A glutamate projecting from a loop, held by the antibody's CDR-H2, distinguished the binding site on the target, a type II bacterial toxin-antitoxin system ParE-like toxin domain-containing protein. All structures and outcomes here came from computational prediction, and none was measured in an assay.

Target sequence: MNRQVPLKLEILPRAKRFFKSIRRDKELSQKFQKQIKNLQLNPSLGTLKSGDLGGVFSMDIRHNKVEYELAYCVEQLEDGKILLIILAGTRENFYNELKTYMKTTTRLKRH

Starting antibody Fv: VH: EVQLQESGTELVKPGASVKISCKASGYTFTDYPLHWVKQRPEQGLEWIGYISPKSGKTKYNEKFKVKATLTADQSSSTAYMQLNSLTSEDSAVYFCKRFTLGFNVEDYWGQGTTLTVSS VL: DIELTQSPSSLSASLGGKVTITCKASQDVQMLLGWYQHKPGKGPRLLIHYAKALAPGIPSRFRGSGSGRDYSFSISNLEGGDIATYYCLQYNTGHTFGGGTKLEIK

Predicted starting complex, target first:
């Protein structure tokens, strides 16, 4: 099997804020980093959402009995395909927050 | 509203070249690559390649790498496909399309350009 | 370089019936696979993307499934308007269309 080149990574602002908020928890940060590296090689590892979230994938990350969620998609930009990290956080209200964020996110990130 | 307007029907002789145009409107031309597709009744659909209008970068299906040349003019929001050394095998309908992955996959097609290569 | 083997090349079915089309890729396309409907005189229309997600405005009687190299597509409750040629498309590495399936309704 030929080795696949990792997708380039882009992280939206609210996901960036989440990653900053957990930076002192080295193990949790490493779990997210590891899953994102895996997704850069194979974005189909997550679960494809349905309905209003069609085209969005999610992945569960467990840490110290807390369930975290990671939402992402694959986006075609001018210079190729990227892995776009949309939102990360704890499970409570995650998908309602995701729906709201997607409605308000500017299309400027699509460049 | 996104629209892709292609040039009209072409009748050309074998050995000639032709340049097919695709004028984009309703979106920022430089934001998305444009793809080209060949359609023949018995051979179905074949992807030719794409062009990134901002950078001019292209990617081709290997089958078409010598046959087709893709270019874009940002000032007119128009993509072009030149087909060289025409034979009867090049007689087809040629579509331009905007295929965009993202939160939603977006797919817009031109109306098609019919090329007939006849002696 | 990815090949898509689409089967069958043609189908005949009755109104109200169900048909199934398969698409096998020469390598893993990571669910970056869509299904198109193409009618004469019109541009192709995207029905399914990401292997199984419905495109906007497409009714749920169109279904997609699969992963890796093996994908399938079905149409339930067939209507006269479903007479068309159907294609799979992979968009993981470049683009590749399947060979197409012509659907007739008796």
């Amino acid at each position: 099997m030929n080795r696949q080149v990792p997708l380039k990574l882009e992280i939206l602002p609210r996901a960036k804020r989440f990653f900053k908020s957990i930076r002192r928890d080295k193990e949790l940060s490493q779990k997210f980093q590891k899953q994102i590296k895996n997704l850069q090689l194979n974005p189909s590892l997550g679960t494809l959402k349905s309905g209003d979230l069609g085209g969005v994938f999610s992945m569960d990350i467990r840490h110290n009995k807390v369930e975290y969620e990671l939402a992402y998609c694959v986006e075609q930009l001018e210079d190729g395909k990227i892995l776009l990290i949309i939102l990360a956080g704890t499970r409570e209200n995650f998908y309602n927050e995701l729906k709201t964020y997607m409605k308000t996110t500017t299309r400027l990130k699509r460049h | 509203e996104v629209q892709l307007q292609e040039s009209g029907t072409e009748l050309v002789k074998p050995g000639a070249s032709v340049k097919i145009s695709c004028k984009a409107s309703g979106y920022t031309f430089t934001d998305y690559p444009l793809h080209w597709v060949k359609q023949r009744p018995e051979q179905g659909l074949e992807w030719i390649g794409y062009i990134s209008p901002k950078s001019g970068k292209t990617k081709y299906n290997e089958k078409f790498k010598v046959k087709a040349t893709l270019t874009a003019d940002q000032s007119s929001s128009t993509a072009y496909m030149q087909l060289n050394s025409l034979t009867s095998e090049d007689s087809a309908v040629y579509f331009c399309k905007r295929f965009t992955l993202g939160f939603n996959v977006e797919d817009y097609w031109g109306q098609g350009t019919t090329l007939t290569v006849s002696s | 370089d990815i090949e898509l083997t689409q089967s069958p090349s043609s189908l005949s079915a009755s109104l109200g019936g169900k048909v199934t089309i398969t698409c096998k890729a020469s390598q893993d396309v990571q669910m970056l696979l869509g299904w198109y409907q193409h009618k004469p005189g019109k541009g192709p229309r995207l029905l399914i993307h990401y292997a199984k997600a419905l495109a906007p405005g497409i009714p749920s009687r169109f279904r997609g499934s699969g992963s890796g190299r093996d994908y399938s597509f079905s149409i339930s409750n067939l209507e006269g308007g479903d007479i068309a040629t159907y294609y799979c498309l992979q968009y993981n590495t470049g683009h590749t269309f399947g060979g197409g399936t012509k659907l007739e309704i008796k």

Residues are numbered sequentially along the target, heavy chain (HC) and light chain (LC). Initially, CDR-H2 held target Glu78, while CDR-H3 made backbone hydrogen bonds with target strand residues Val74 and Gln76. The LC covered target Ser44, Leu48, Phe57 and Lys81. Each mutant was compared with the working design, the best up to that point.

## Mutant 1: HC Y32G

HC Y32G scored level with the working design and was not kept. The CDR-H1 tyrosine had only grazed target Glu78 and Arg110, and glycine made no lasting contact. The ring apparently contributed little at this stage.

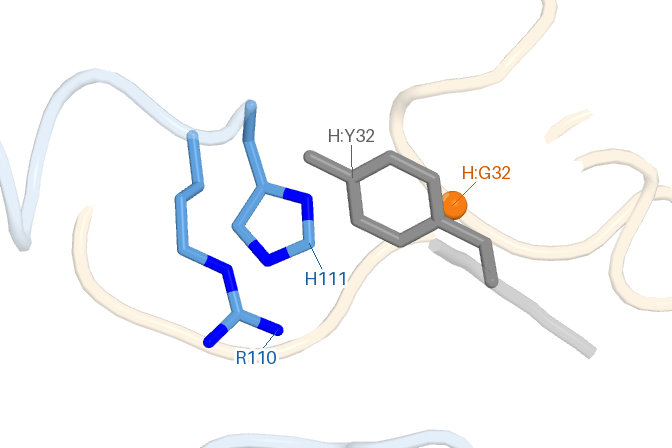
HC Y32G near target Arg110 and His111, with the old side chain in gray, the new in orange and target residues in blue. The close-ups each come from a single predicted structure, whose polar contacts are dashed; the text follows the consensus of the predictions, so the two can differ.

## Mutant 2: HC G102L

HC G102L was predicted to impair binding severely. In CDR-H3, Gly102 had hydrogen-bonded backbone to backbone with target Val74, but the mutant could not be placed reliably. So close an approach to the strand may have left no room for leucine.

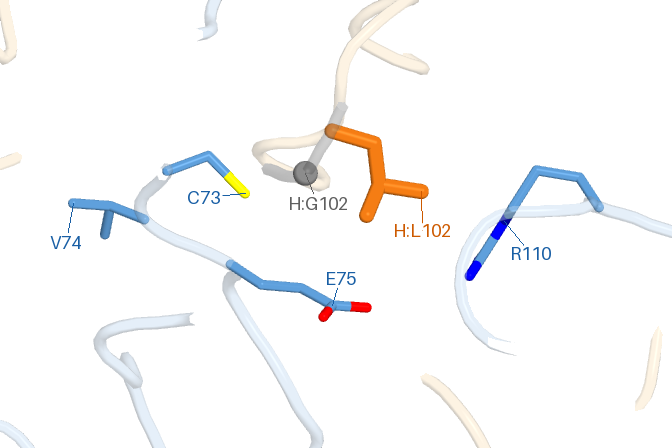
HC G102L with target Cys73, Val74, Glu75 and Arg110.

## Mutant 3: HC K54R, LC Q30Y

Together, HC K54R and LC Q30Y left predicted binding unchanged and were not retained. HC Arg54 exchanged a backbone hydrogen bond to target Glu78 for a salt bridge. In CDR-L1, Tyr30 lost glutamine's hydrogen bond to the target Leu41 backbone but lay against target Gln4, Asn42 and Pro43. Gains and losses may have cancelled.

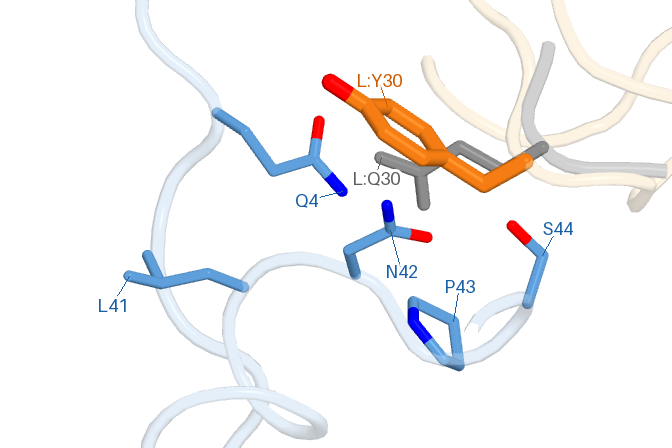
LC Q30Y with target Gln4, Leu41, Asn42, Pro43 and Ser44.

## Mutant 4: LC L32I

LC L32I scored below the working design. Both side chains rested against target Lys81, although HC Ser52 lost its hydrogen bond to the target Glu78 backbone. The local contacts did not explain the decline.

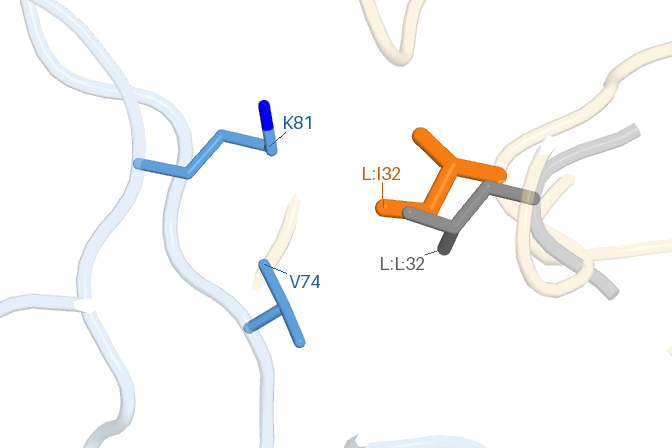
LC L32I beside target Val74 and Lys81.

## Mutant 5: HC G102D

With HC G102D, predicted binding fell sharply. No dependable complex emerged, so the backbone pairing with target Val74 could not be assessed. Since hydrophobic and charged replacements had both fared badly, the position probably needed glycine's small size or flexibility.

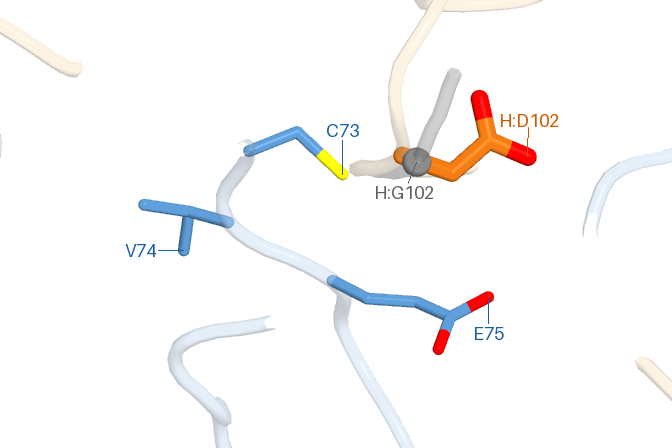
HC G102D with target Cys73, Val74 and Glu75.

## Mutant 6: HC Y32D, HC S52R

The pair HC Y32D and HC S52R scored far below the working design, and its placement was uncertain. HC Ser52 had fitted against target Glu78 and bonded to its backbone, whereas HC Tyr32 had been peripheral. Arginine may have crowded the target loop despite its complementary charge, but the swaps were not separated.

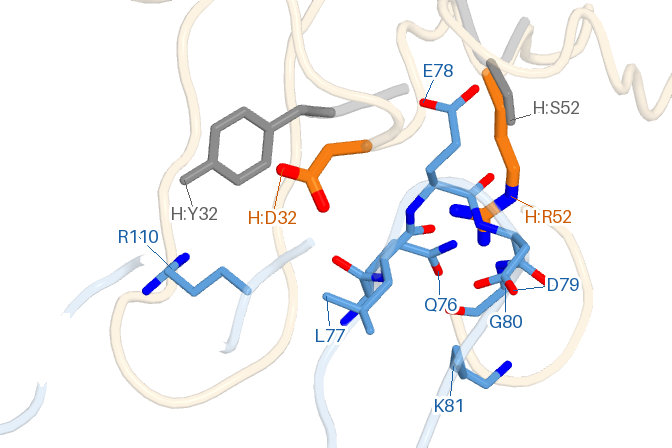
HC S52R and Y32D laid onto the earlier pose, with target Gln76 through Lys81 and Arg110.

## Mutant 7: HC D31T, HC F103Y

HC D31T with HC F103Y was predicted to improve binding, and both entered the working design. HC Thr31 traded a hydrogen bond to target His111 for a backbone pairing with target Glu78. HC Phe103 had contacted target Ile86 and Met102, while tyrosine reached Cys73, Met102 and Leu108, keeping a ring on this hydrophobic patch. HC Thr100, Asn104 and Glu106 also engaged target Arg110. Neither swap could be credited alone.

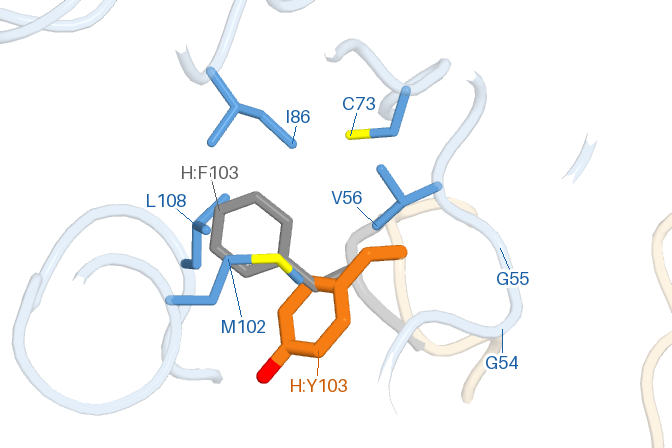
HC F103Y with target Gly54, Gly55, Val56, Cys73, Ile86, Met102 and Leu108.

## Mutant 8: HC T100W

HC T100W scored above the working design and was carried forward. Threonine had touched target Arg110, and tryptophan spanned both Arg110 and Glu75, its broad ring probably suiting their long side chains. HC Thr28 and Tyr32 gained hydrogen bonds to target His111 and Arg110, respectively, and HC Lys57 formed a salt bridge with target Asp79. The backbone bonds from HC Ser52 to target Glu78 and HC Gly102 to target Val74 were lost, so neither seemed essential.

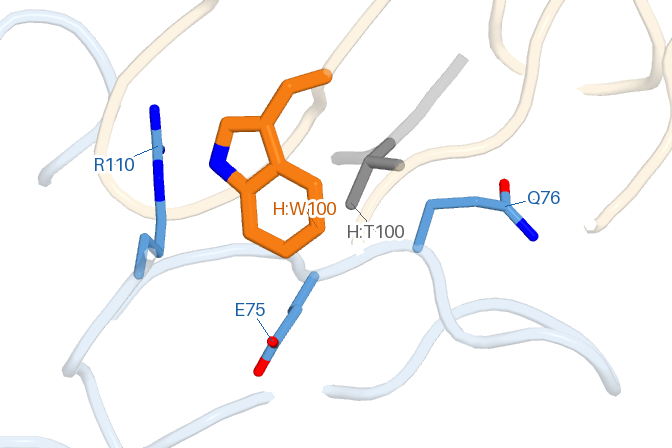
HC T100W with target Glu75, Gln76 and Arg110.

## Mutant 9: HC E106W, LC Q30N, LC Y50N

Combining HC E106W, LC Q30N and LC Y50N greatly impaired predicted binding. HC Trp106 gave up a salt bridge with target Arg110 and touched target His111 instead. The shorter LC Asn30 lost the bond to the target Leu41 backbone. LC Asn50 retained target Leu48 but not Gly55 or Phe57, which the tyrosine had covered. Any of these losses could have contributed.

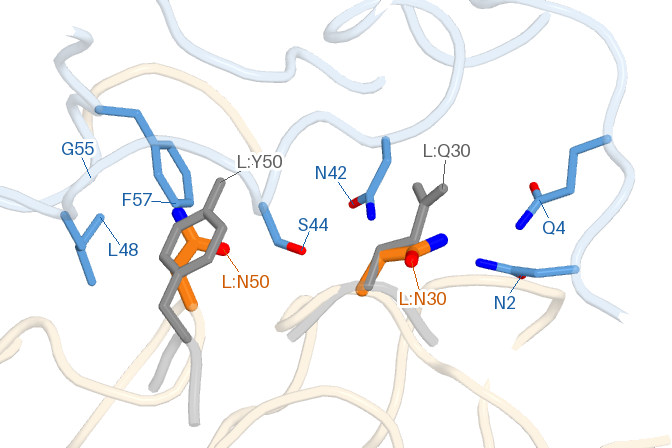
LC Y50N and Q30N with target Asn2, Gln4, Asn42, Ser44, Leu48, Gly55 and Phe57.

## Mutant 10: HC T31D, HC Y103G

HC T31D plus HC Y103G scored well below the working design. HC Thr31 had only brushed target His111, and aspartate made no persistent contact. HC Tyr103 had packed against target Met102, Leu108 and Arg110 and bonded to the Gly55 and Leu108 backbones, whereas glycine merely skimmed the area. Losing the ring was the likelier cause, though it was not tested alone.

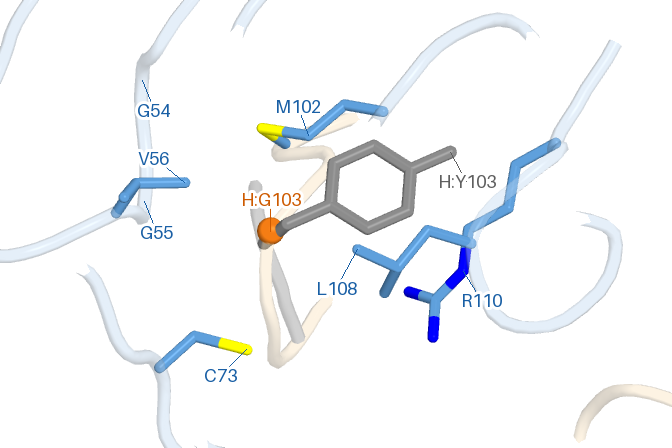
HC Y103G with target Gly54, Gly55, Val56, Cys73, Met102, Leu108 and Arg110.

## Mutant 11: LC L32F

LC L32F was predicted to impair binding. Phenylalanine added target Pro43 and Val74 to leucine's contact with Lys81, but HC Thr28 and Tyr32 lost their bonds to the target's C-terminus. Taken with the isoleucine result, this suggested that leucine's shape mattered more than added hydrophobic surface.

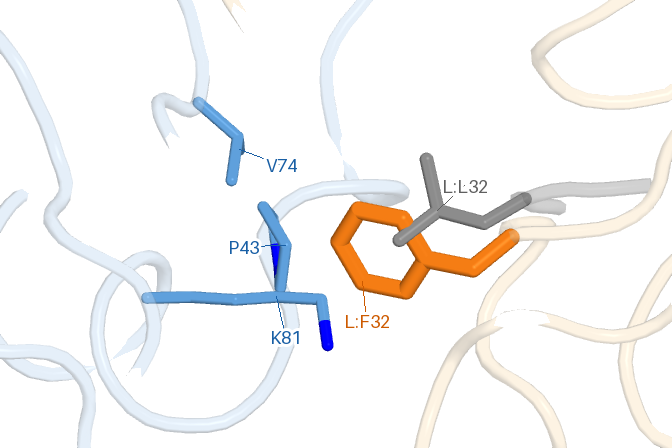
LC L32F with target Pro43, Val74 and Lys81.

## Mutant 12: HC Y27R

The CDR-H1 swap HC Y27R scored below the working design. Arginine lay against target His111, which tyrosine had scarcely reached. However, backbone bonds from HC Thr28 to target His111 and HC Tyr103 to target Gly55 disappeared. The tyrosine may have supported the shape of its own loop.

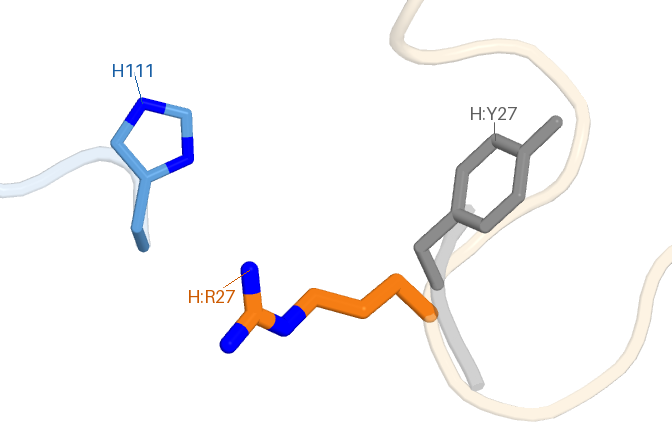
HC Y27R near target His111, with the old binder laid onto the new pose.

## Mutant 13: HC L101W, HC E106P, LC Q30Y

A large drop in predicted binding followed HC L101W, HC E106P and LC Q30Y. HC Trp101 touched target Glu75 and Gln76 but lost leucine's backbone pairing with Gln76 and its contact with Lys81. HC Pro106 lost the salt bridge to target Arg110, and LC Tyr30 the bond to target Leu41. The antibody shifted on the target, possibly because bulk and rigidity reshaped CDR-H3.

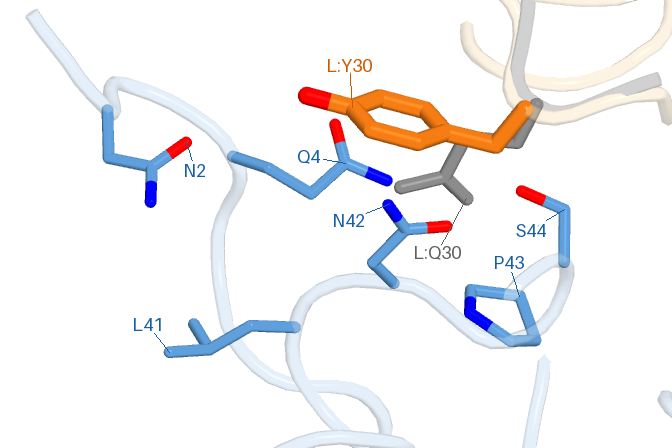
LC Q30Y with target Asn2, Gln4, Leu41, Asn42, Pro43 and Ser44.

## Mutant 14: LC A53L

LC A53L was predicted to improve binding and joined the working design. The CDR-L2 alanine had hardly reached target Leu48 and Gly54, while leucine settled against both and Ser50. The longer side chain probably filled space beside this target loop. HC Thr31 gained a backbone hydrogen bond to target Arg110 as HC Tyr32 lost its own bond there.

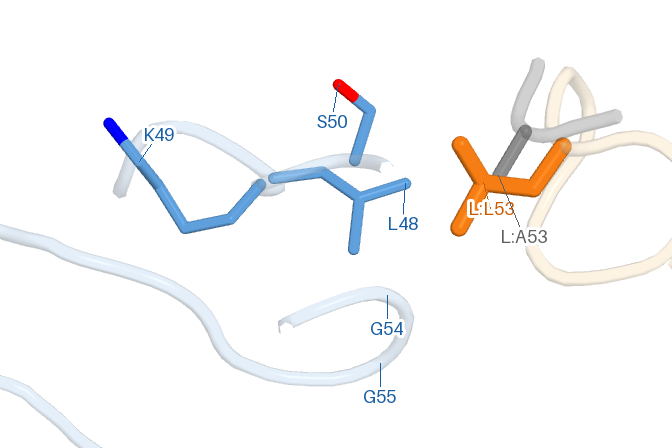
LC A53L with target Leu48, Lys49, Ser50, Gly54 and Gly55.

## Mutant 15: HC P33F, HC E106D, LC M31L

HC P33F, HC E106D and LC M31L together scored above the working design, and all were kept. HC Pro33 had by then no stable contact, whereas phenylalanine lay against target Gln76 and Glu78. LC Leu31 kept methionine's contact with target Ser44 and added Phe57. Neither acidic residue at HC 106 held the target steadily. Better packing plausibly explained the gain, but individual contributions were unresolved.

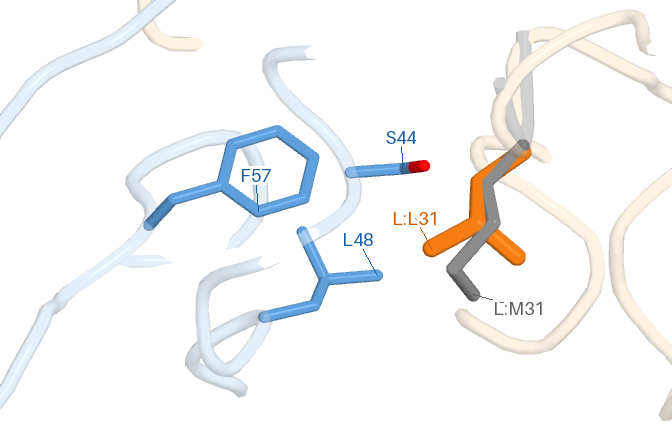
LC M31L with target Ser44, Leu48 and Phe57.

## Mutant 16: HC W100Y

HC W100Y made no appreciable difference to predicted binding, so tryptophan stayed. Tyrosine preserved the packing against target Arg110, and also touched and hydrogen-bonded to target Glu75. Either aromatic ring appeared adequate.

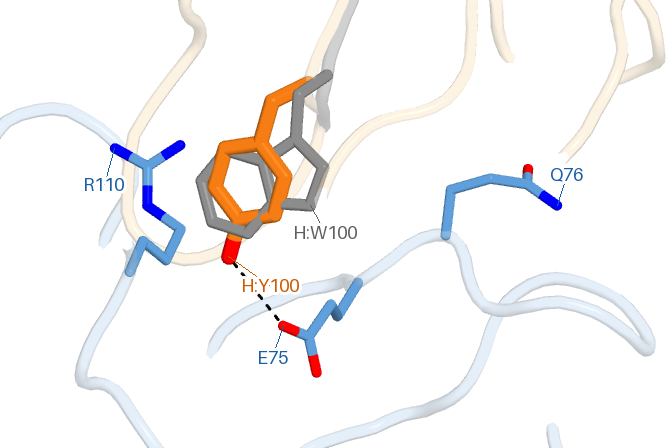
HC W100Y with target Glu75, Gln76 and Arg110.

## Mutant 17: HC S55G, LC L53N

HC S55G with LC L53N scored about the same as the working design and was not adopted. HC Gly55 bonded to target Glu78 through its backbone, replacing the serine's hydrogen bond. LC Asn53 kept contact with target Leu48 and Ser50 and bonded to the Lys49 and Gly54 backbones. Reach may therefore have mattered more than hydrophobicity at LC 53.

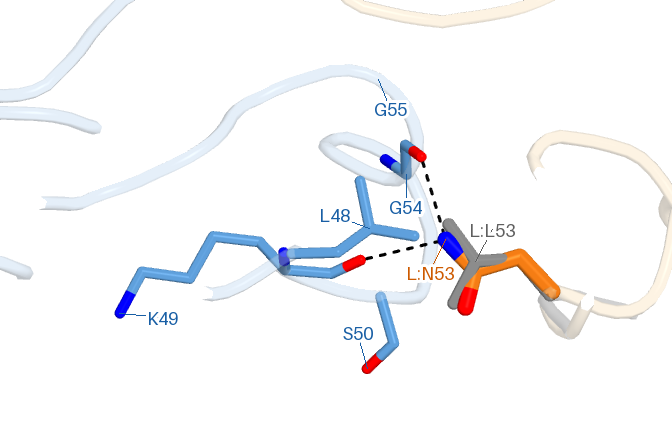
LC L53N with target Leu48, Lys49, Ser50, Gly54 and Gly55.

## Design preferences of the target

Mutant 15 was the best overall, scoring far above the start with a confidently modelled interface. It carried HC D31T, P33F, T100W, F103Y and E106D, and LC M31L and A53L.

Final sequence: VH: EVQLQESGTELVKPGASVKISCKASGYTFTTYFLHWVKQRPEQGLEWIGYISPKSGKTKYNEKFKVKATLTADQSSSTAYMQLNSLTSEDSAVYFCKRFWLGYNVDDYWGQGTTLTVSS VL: DIELTQSPSSLSASLGGKVTITCKASQDVQLLLGWYQHKPGKGPRLLIHYAKLLAPGIPSRFRGSGSGRDYSFSISNLEGGDIATYYCLQYNTGHTFGGGTKLEIK

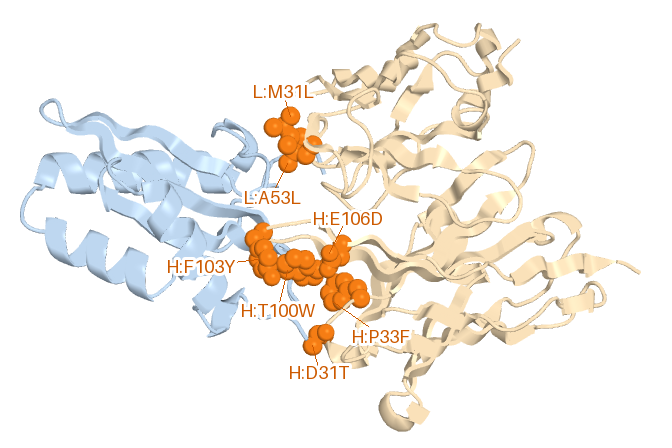
The final complex, with the target in pale blue, the binder in pale orange and side chains that differ from the start as orange spheres.

The predictions favored an aromatic ring at HC 100 against target Arg110 and a medium-length side chain at LC 53 against target Leu48 and Ser50. Within combined swaps, they also favored HC Tyr103 on target Cys73, Met102 and Leu108, HC Phe33 on target Gln76 and Glu78, and LC Leu31 on target Phe57.

Polar contacts completed the modelled interface: HC Ser52 and Ser55 with target Glu78, HC Lys57 with target Asp79, HC Leu101 with the target Gln76 backbone, and HC Thr28 and Thr31 with the target's C-terminus.

The predictions argued for keeping HC Gly102 above all, along with HC Tyr27 and LC Leu32. Less certainly, because other swaps accompanied them, they disfavored bulky replacements at HC 52 or 101, tryptophan or proline at HC 106, and removing the rings at HC 103 or LC 50.